Designing a helical minibinder against a Nicotiana importin alpha

This site poses a problem of mixed chemistry. A binder has to cover a largely helical surface rich in leucine, valine and isoleucine while accommodating the polar and acidic groups among them. The target is importin subunit alpha-1b-like from Nicotiana, possibly just one domain of it.

Target sequence: MQREATRILSKIFKSKLDLPSEQVISAVYSLLELLRSNDDEVLTNVCYALSYCIDGIYGIIQHHDNFSLIYDRLVGLLRHESCSVIIPVLKIVVGIVEREASWYCKFNPADLGCLVTLLDNHNEDGDVVNDICSIICGVVSCGNMEVLGGYLLHRGSV

Starting binder: MEEKEEIKELKKELRKLRRDVAREFLLILIPVMSSKDPKEEREIELRRLKEEFIAKMKFIEKKEKKVDKKEKK

Computed backbone of the complex, before any changes:
């Protein structure tokens, strides 16, 4: 059941069909819950579907009480043993980082070490290399927080 | 045919350069992010690293665009 449903959702989101916003939002919430799946096929389908609808994720995450938990889970999935999971997860993380929500761009030293391991394991995958370069750009660009400091304090309720 | 193979090899070398630059910068970032230095000193170092990384990425992108133009001819 979950394998078939997530496979269909992945294809729907890949095709960029014009769906009602409520259906997209509901699907994204369901997909985020399935990030805990132990079924590699379900997890693969979920991550690809999410990678095709990053704007939907970002919109939900901005209003979600548990945004850091969702982000931590996505970053944790970069350590998954299956490249079929790692590749789409990497695209999701890049999509979040590129939107420069600075409080979402946390990469501790262990996470950076994970990216080195990914480069070494996928050294000939040009998409993986490009995605990691985008993450590096995001991490180093968070150093402009003094310019955005007032904006972030407004959102964070100083 | 020989030009097409040369273009393929150039693309491979540029991907390798991207990978090598990315790997180098990640290894530099790890000690910077782990540092107990004052926040202000870390931010200055990060700003310097940002400028250097972006310059290298723009250089590689310019080369990639030249190769892409050759391929489409």
């Amino acid at each position: 059941m979950q394998r078939e449903a997530t496979r269909i959702l992945s294809k729907i989101f890949k095709s960029k069909l014009d769906l009602p916003s409520e259906q997209v939002i509901s699907a994204v919430y369901s997909l985020l819950e399935l990030l805990r799946s132990n079924d590699d096929e379900v997890l693969t389908n979920v991550c690809y579907a999410l990678s095709y609808c990053i704007d939907g994720i970002y919109g939900i995450i901005q209003h979600h009480d548990n945004f850091s938990l969702i982000y931590d889970r996505l970053v944790g999935l970069l350590r998954h043993e299956s490249c079929s999971v790692i590749i789409p997860v990497l695209k999701i993380v890049v999509g979040i980082v590129e939107r420069e929500a600075s409080w979402y761009c946390k990469f501790n030293p262990a996470d950076l070490g994970c990216l080195v391991t990914l480069l070494d394991n996928h050294n000939e995958d040009g998409d993986v290399v490009n995605d990691i370069c985008s993450i590096i750009c995001g991490v180093v660009s968070c150093g402009n927080m003094e310019v955005l400091g007032g904006y972030l304090l407004h959102r964070g309720s100083v | 045919m020989e030009e097409k193979e040369e273009i393929k090899e150039l693309k491979k070398e540029l991907r390798k350069l991207r990978r090598d630059v990315a790997r180098e910068f990640l290894l530099i970032l790890i000690p910077v992010m782990s540092s107990k230095d004052p926040k202000e000193e870390r931010e200055i170092e990060l700003r310097r690293l940002k400028e250097e990384f972006i310059a290298k990425m723009k250089f590689i992108e310019k080369k990639e665009k030249k190769v892409d133009k050759k391929e489409k001819k």

Every structure and outcome here comes from computation, and none is a laboratory measurement. Binder positions run from 1 to 73, and all residues numbered above 100 belong to the target. Each variant is made from, and compared with, the best design so far, called the reference.

Variant 1. A22Y and M33Y both lie in binder helix 1. A22 grazes target L119, C133 and I136, while M33 rests on L112. The pair gives a large loss of predicted affinity. No reliable pose emerges, so the new contacts are unknown. One or both tyrosines may be too bulky for the space available.

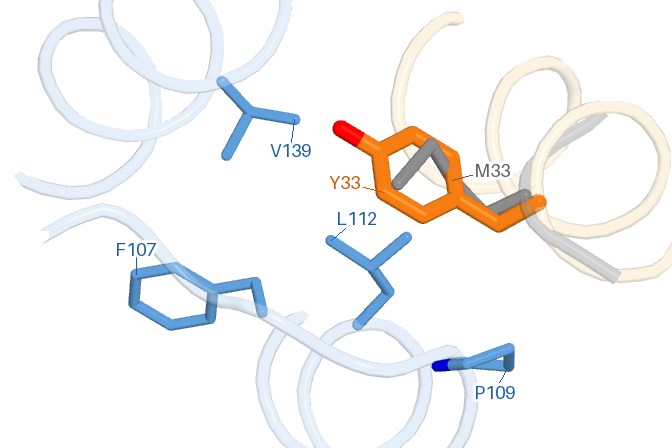
M33Y near target F107, P109, L112 and V139, with the variant laid onto the earlier pose (old side chain gray, new one orange, target residues blue). Throughout, dashed lines are the polar contacts of just the one model drawn; the text follows the consensus of the predictions, so the two can differ.

Variant 2. I30V shortens a helix 1 side chain lying against target L112, and E43L removes a helix 2 charge close to the target's similarly charged E146. This variant is predicted to lose affinity. V30 still reaches L112, and L43 meets G143. Any relief from repulsion may be outweighed by valine's thinner coverage of L112.

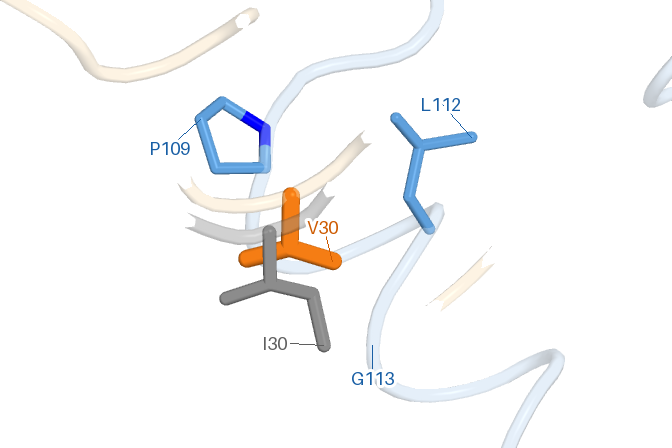
I30V beside target P109, L112 and G113.

Variant 3. R23H and I30L alter helix 1, where R23 forms a salt bridge with target D120 and leans on V116 and L119, and I30 contacts L112. The pairing with the target is predicted to be strongly unfavorable. The binder cannot be placed with confidence. Histidine is shorter than arginine and mostly uncharged, so it probably cannot sustain the salt bridge, though I30L may also contribute.

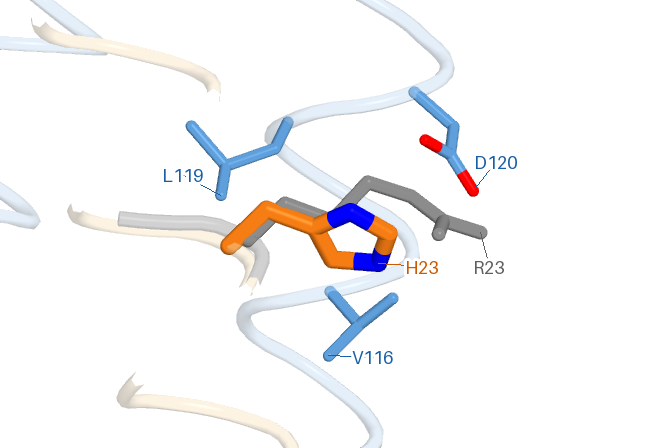
R23H near target V116, L119 and D120, with the variant laid onto the earlier pose.

Variant 4. I30L now accompanies R47E. I30 sits on target L112, whereas R47 in helix 2 has no lasting contact. The expected effect on affinity is very detrimental. L30 touches P109 as well as L112, E47 finds no partner, and the binder shifts. Leucine's different branching may fit poorly here, but the charge reversal could also matter.

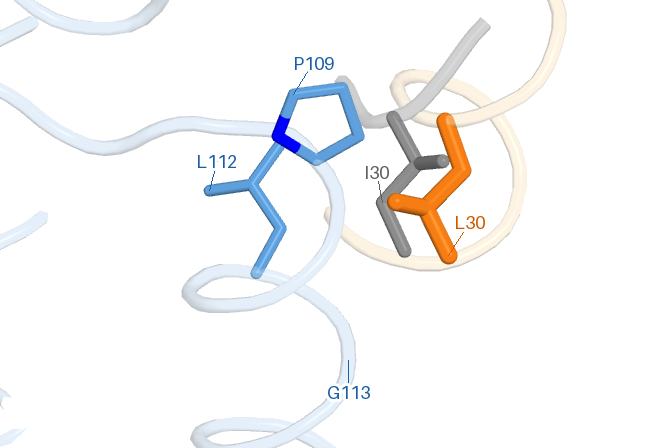
I30L beside target P109, L112 and G113.

Variant 5. R15I in helix 1 and L46I in helix 2 replace marginal contacts: R15 brushes target G126 and V129, and L46 brushes V140. The result is a gain in predicted affinity, and both mutations enter the reference. I15 settles against G126 and V129, I46 meets M145, and in the shifted pose binder F25 covers I136 and V140. Broader nonpolar packing plausibly explains the gain, although neither mutation can be credited alone.

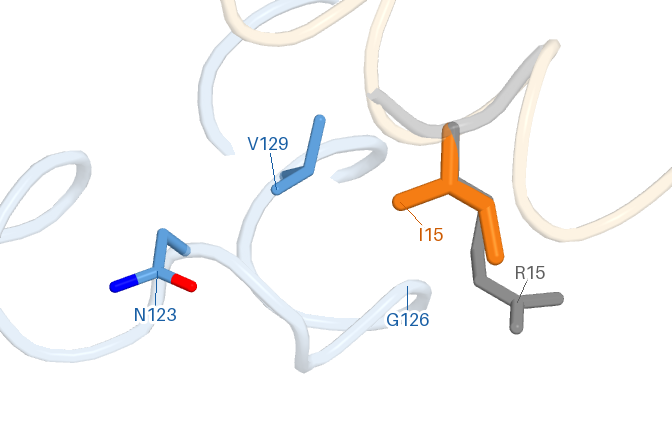
R15I near target N123, G126 and V129, with the earlier binder laid onto the variant's pose.

Variant 6. R42S and M57Y fall in helix 2. R42 has no stable partner, and M57 lies against target C133. The variant is modelled to lose much of its affinity. S42 remains free and Y57 spans C133 and C137, but the binder moves and I46 leaves M145. A rigid ring may disturb a fit that flexible methionine allows.

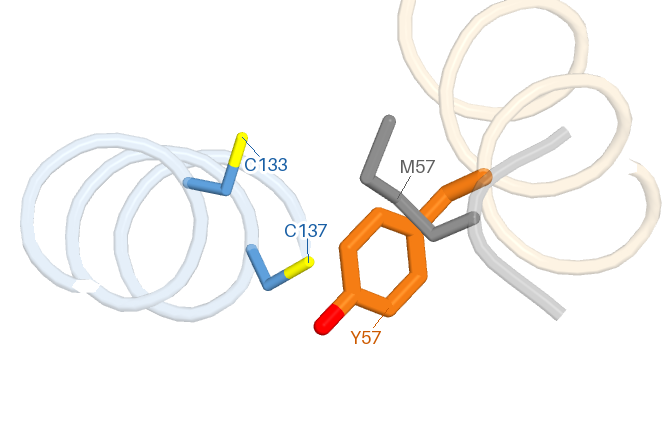
M57Y beside target C133 and C137.

Variant 7. A22F enlarges the alanine that skims target L119, C133 and I136, and E43M replaces a glutamate now just within reach of M145. Against this target, the combination is computed to be highly unfavorable. F22 contacts C133, I136 and C137, and M43 contacts E146 and G149. The pose moves, pulling binder F53 off C137 and M57 off C133. The new ring seems to displace existing packing, consistent with the crowding suspected for A22Y.

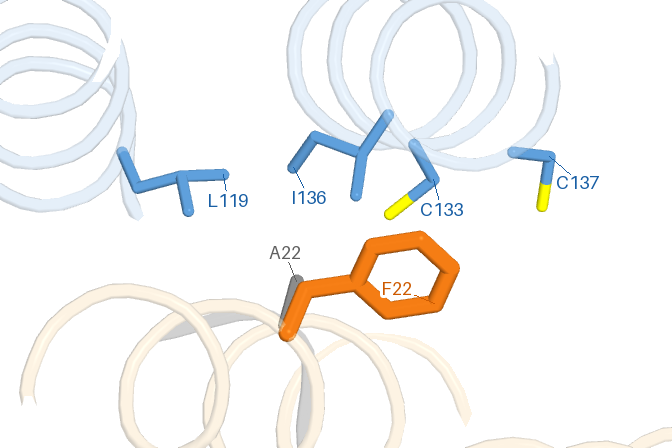
A22F among target L119, C133, I136 and C137.

Variant 8. R42A and K50E remove two positive charges from helix 2. R42 makes no steady contact, while K50 lies on target V140 and hydrogen-bonds to its backbone. The predicted effect on affinity is detrimental. A42 touches nothing, and E50 stays on V140 without the hydrogen bond, probably because a carboxylate cannot donate to a backbone carbonyl. The binder also shifts, separating I46 from M145.

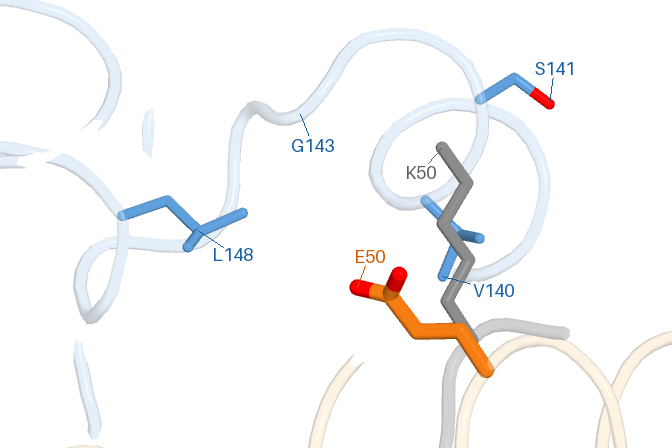
K50E near target V140, S141, G143 and L148.

Variant 9. R19W and R23Q replace two helix 1 arginines. R19 contacts target N123 and V129 and hydrogen-bonds to the N123 backbone, while R23 pairs with D120. Predicted affinity falls steeply. W19 covers L119, N123 and V129 and bonds to the L119 backbone instead, and Q23 makes a neutral hydrogen bond to D120. As with R23H, losing the salt bridge is a likely cost, though tryptophan's bulk may add to it.

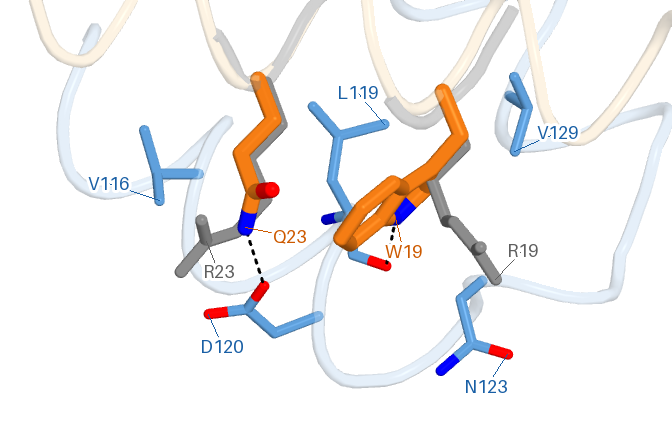
R19W and R23Q with target V116, L119, D120, N123 and V129.

Variant 10. K39E and R42K lie in helix 2, where K39 only brushes target E146 and R42 has no regular contact. The variant is expected to keep about the same affinity, and the reference stands. Neither new side chain engages the target, and binder L29 slips off L112. Both positions appear peripheral, since even a charge reversal at 39 is tolerated.

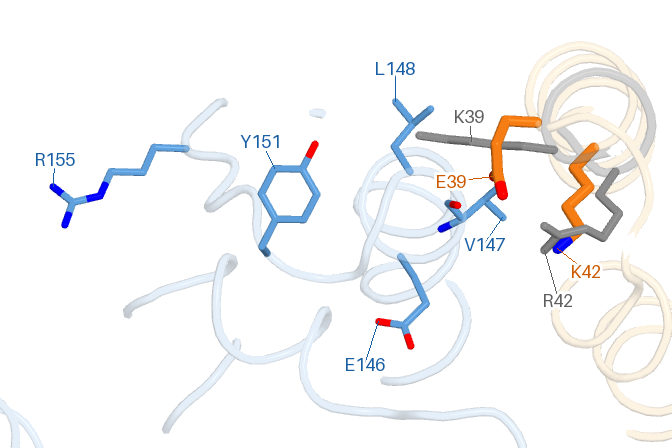
R42K and K39E near target E146, V147, L148, Y151 and R155.

Variant 11. L26F comes with K39N. L26 in helix 1 nestles among target L112, L115, V116 and I136, whereas K39 is at the fringe by E146. The match to the target is predicted to be far less favorable. No dependable pose is found. Given the tolerance at 39 in variant 10, the likelier cause is phenylalanine overfilling a space that suits leucine.

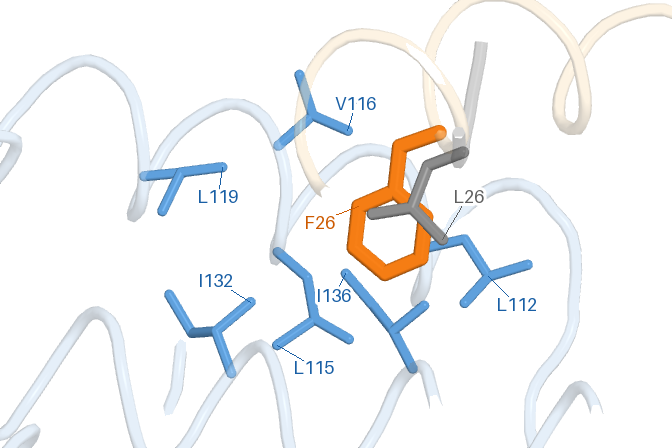
L26F among target L112, L115, V116, L119, I132 and I136.

Variant 12. I15L and L26A change the isoleucine on target G126 and V129 and the leucine amid L112, L115, V116 and I136. The modelled effect on affinity is severely detrimental. L15 keeps both contacts and adds E124, but A26 reaches only I136, and the pose shifts. Alanine probably leaves the hydrophobic patch underfilled, which together with L26F suggests a narrow size preference.

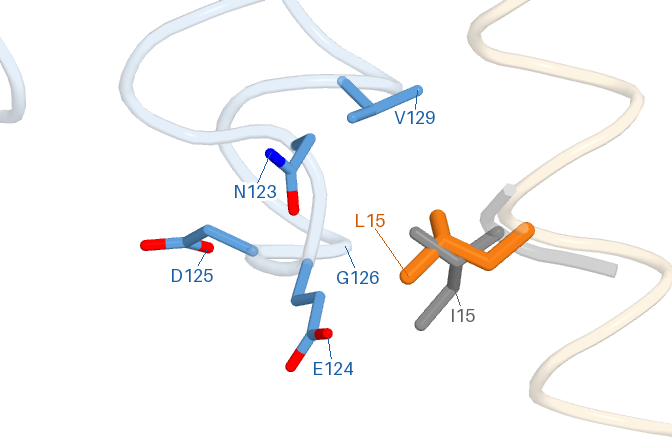
I15L near target N123, E124, G126 and V129.

Variant 13. F25L and I30F move an aromatic ring along helix 1. F25 covers target I136 and V140, and I30 rests on L112. The outcome is a large drop in predicted affinity. L25 retains only I136, F30 trades L112 for P109, and binder I46 loses M145. Both substitutions give up nonpolar contacts, so either could be responsible.

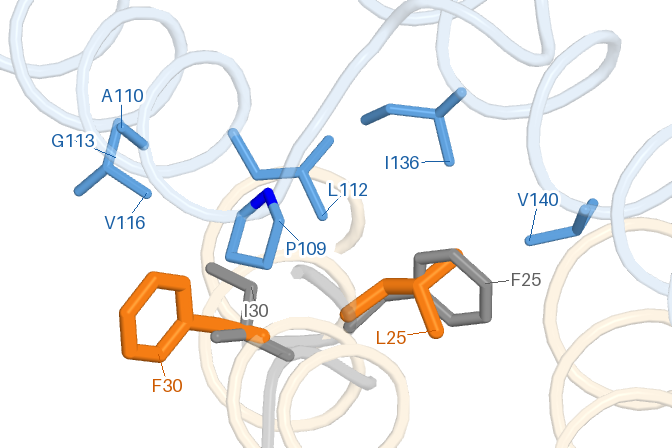
I30F and F25L with target P109, L112, G113, V116, I136 and V140.

Variant 14. S34E replaces a helix 1 serine that scarcely reaches target P109, and K73Q changes the terminal loop residue, which has no steady contact. This variant is predicted to gain affinity, and both mutations are carried into the reference. E34 lies against P109, while Q73 stays unengaged. The longer side chain may cover the proline ring better, although an indirect effect of K73Q cannot be excluded.

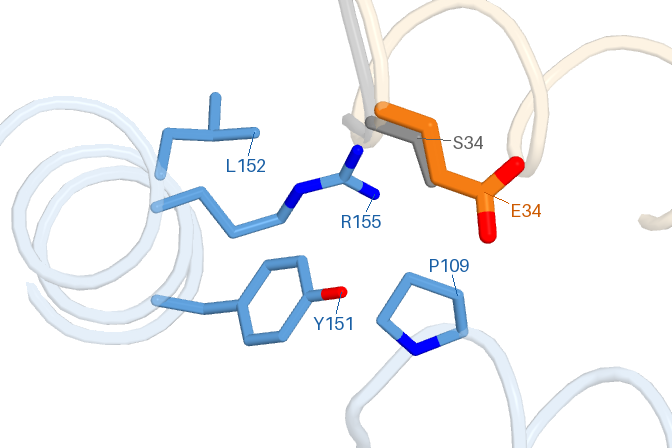
S34E near target P109, Y151, L152 and R155.

Variant 15. R19K and K50F alter two side chains that hydrogen-bond to the target backbone. R19 bonds to N123 while touching L119 and V129, and K50 bonds to and rests on V140. The change is computed to be unfavorable for binding. K19 and F50 preserve the packing, but both hydrogen bonds disappear. Nonpolar contact alone seemingly does not replace them, in line with K50E.

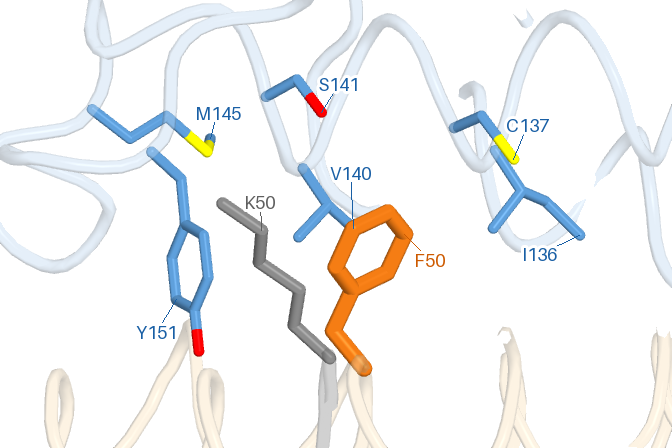
K50F near target I136, C137, V140, S141, M145 and Y151.

Variant 16. I15Q and F53S put polar groups in place of I15, on target G126 and V129, and helix 2's F53, on I136 and C137. The expected effect on affinity is strongly detrimental. Q15 hydrogen-bonds to the G126 backbone, S53 touches only V140, and binder R23 loses its packing against D120. One new hydrogen bond probably cannot repay the lost hydrophobic cover, particularly that of the ring.

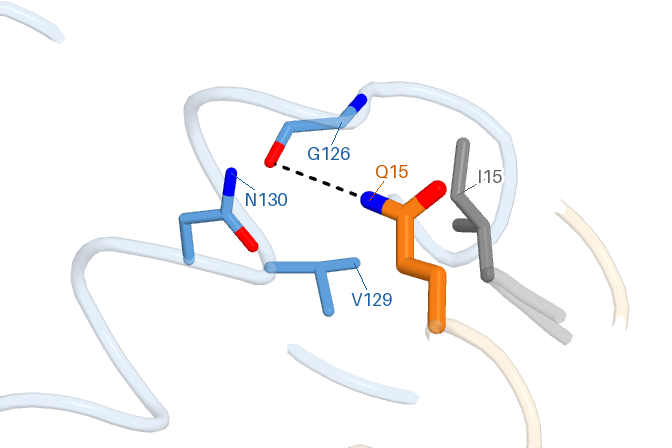
I15Q beside target G126, V129 and N130.

Variant 17. I15T and E34K change the helix 1 residues lying on target G126 and V129 and on P109, respectively. Predicted affinity is roughly level, so the reference is kept. T15 holds V129 alone, and K34 still rests on P109. Unless the two effects cancel, a smaller branched residue suffices at 15, and length matters more than charge at 34.

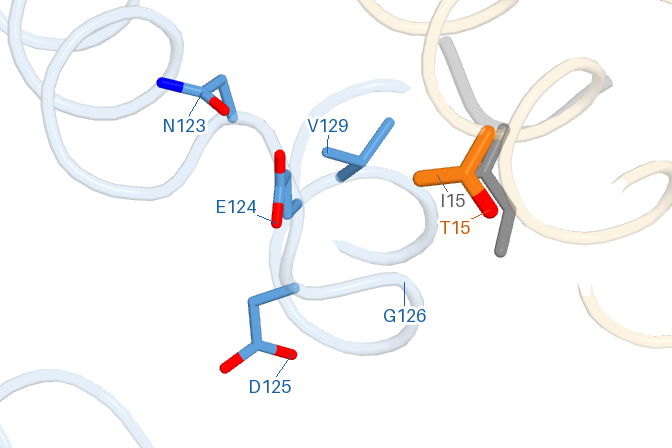
I15T near target N123, E124, G126 and V129.

The best design overall is variant 14, which carries R15I, S34E, L46I and K73Q. Its predicted affinity is far above that of the starting binder, and its interface is modelled with confidence.

Final binder: MEEKEEIKELKKELIKLRRDVAREFLLILIPVMESKDPKEEREIEIRRLKEEFIAKMKFIEKKEKKVDKKEKQ

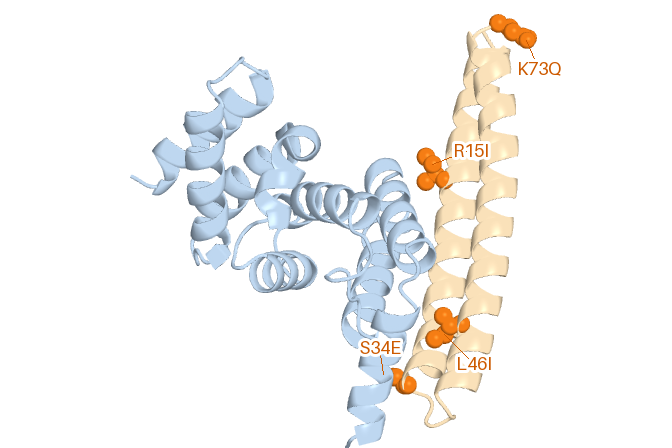
The whole final complex, with the target pale blue, the binder pale orange and the side chains that differ from the start as orange spheres.

The predictions favor a closely fitted hydrophobic center, though paired mutations make each positional preference an inference. On helix 1, binder L26 fills the space among target L112, L115, V116 and I136, with L27 on V116 and L29, I30 and M33 around L112. Aromatic rings suit positions 25 and 53, which together cover target I136, C137 and V140. On helix 2, aliphatic I46 meets M145 and L148, and flexible M57 meets C133.

Around that center, the models prefer arginine at 23 for the salt bridge to target D120, and R19 and K50 as donors to the backbones of N123 and V140. A branched residue such as isoleucine or threonine suits position 15, and a long side chain of either charge suits 34. Positions 39 and 42 show some freedom.

The changes to avoid, on these predictions, are aromatic rings at 22, 26, 30, 33 or 57, smaller residues at 25, 26 or 53, and loss of the three polar anchors. Even valine and leucine appear only in poorer variants when they replace I30. Extra contacts from a larger side chain seem to be of little use when they push the rest of the binder out of place.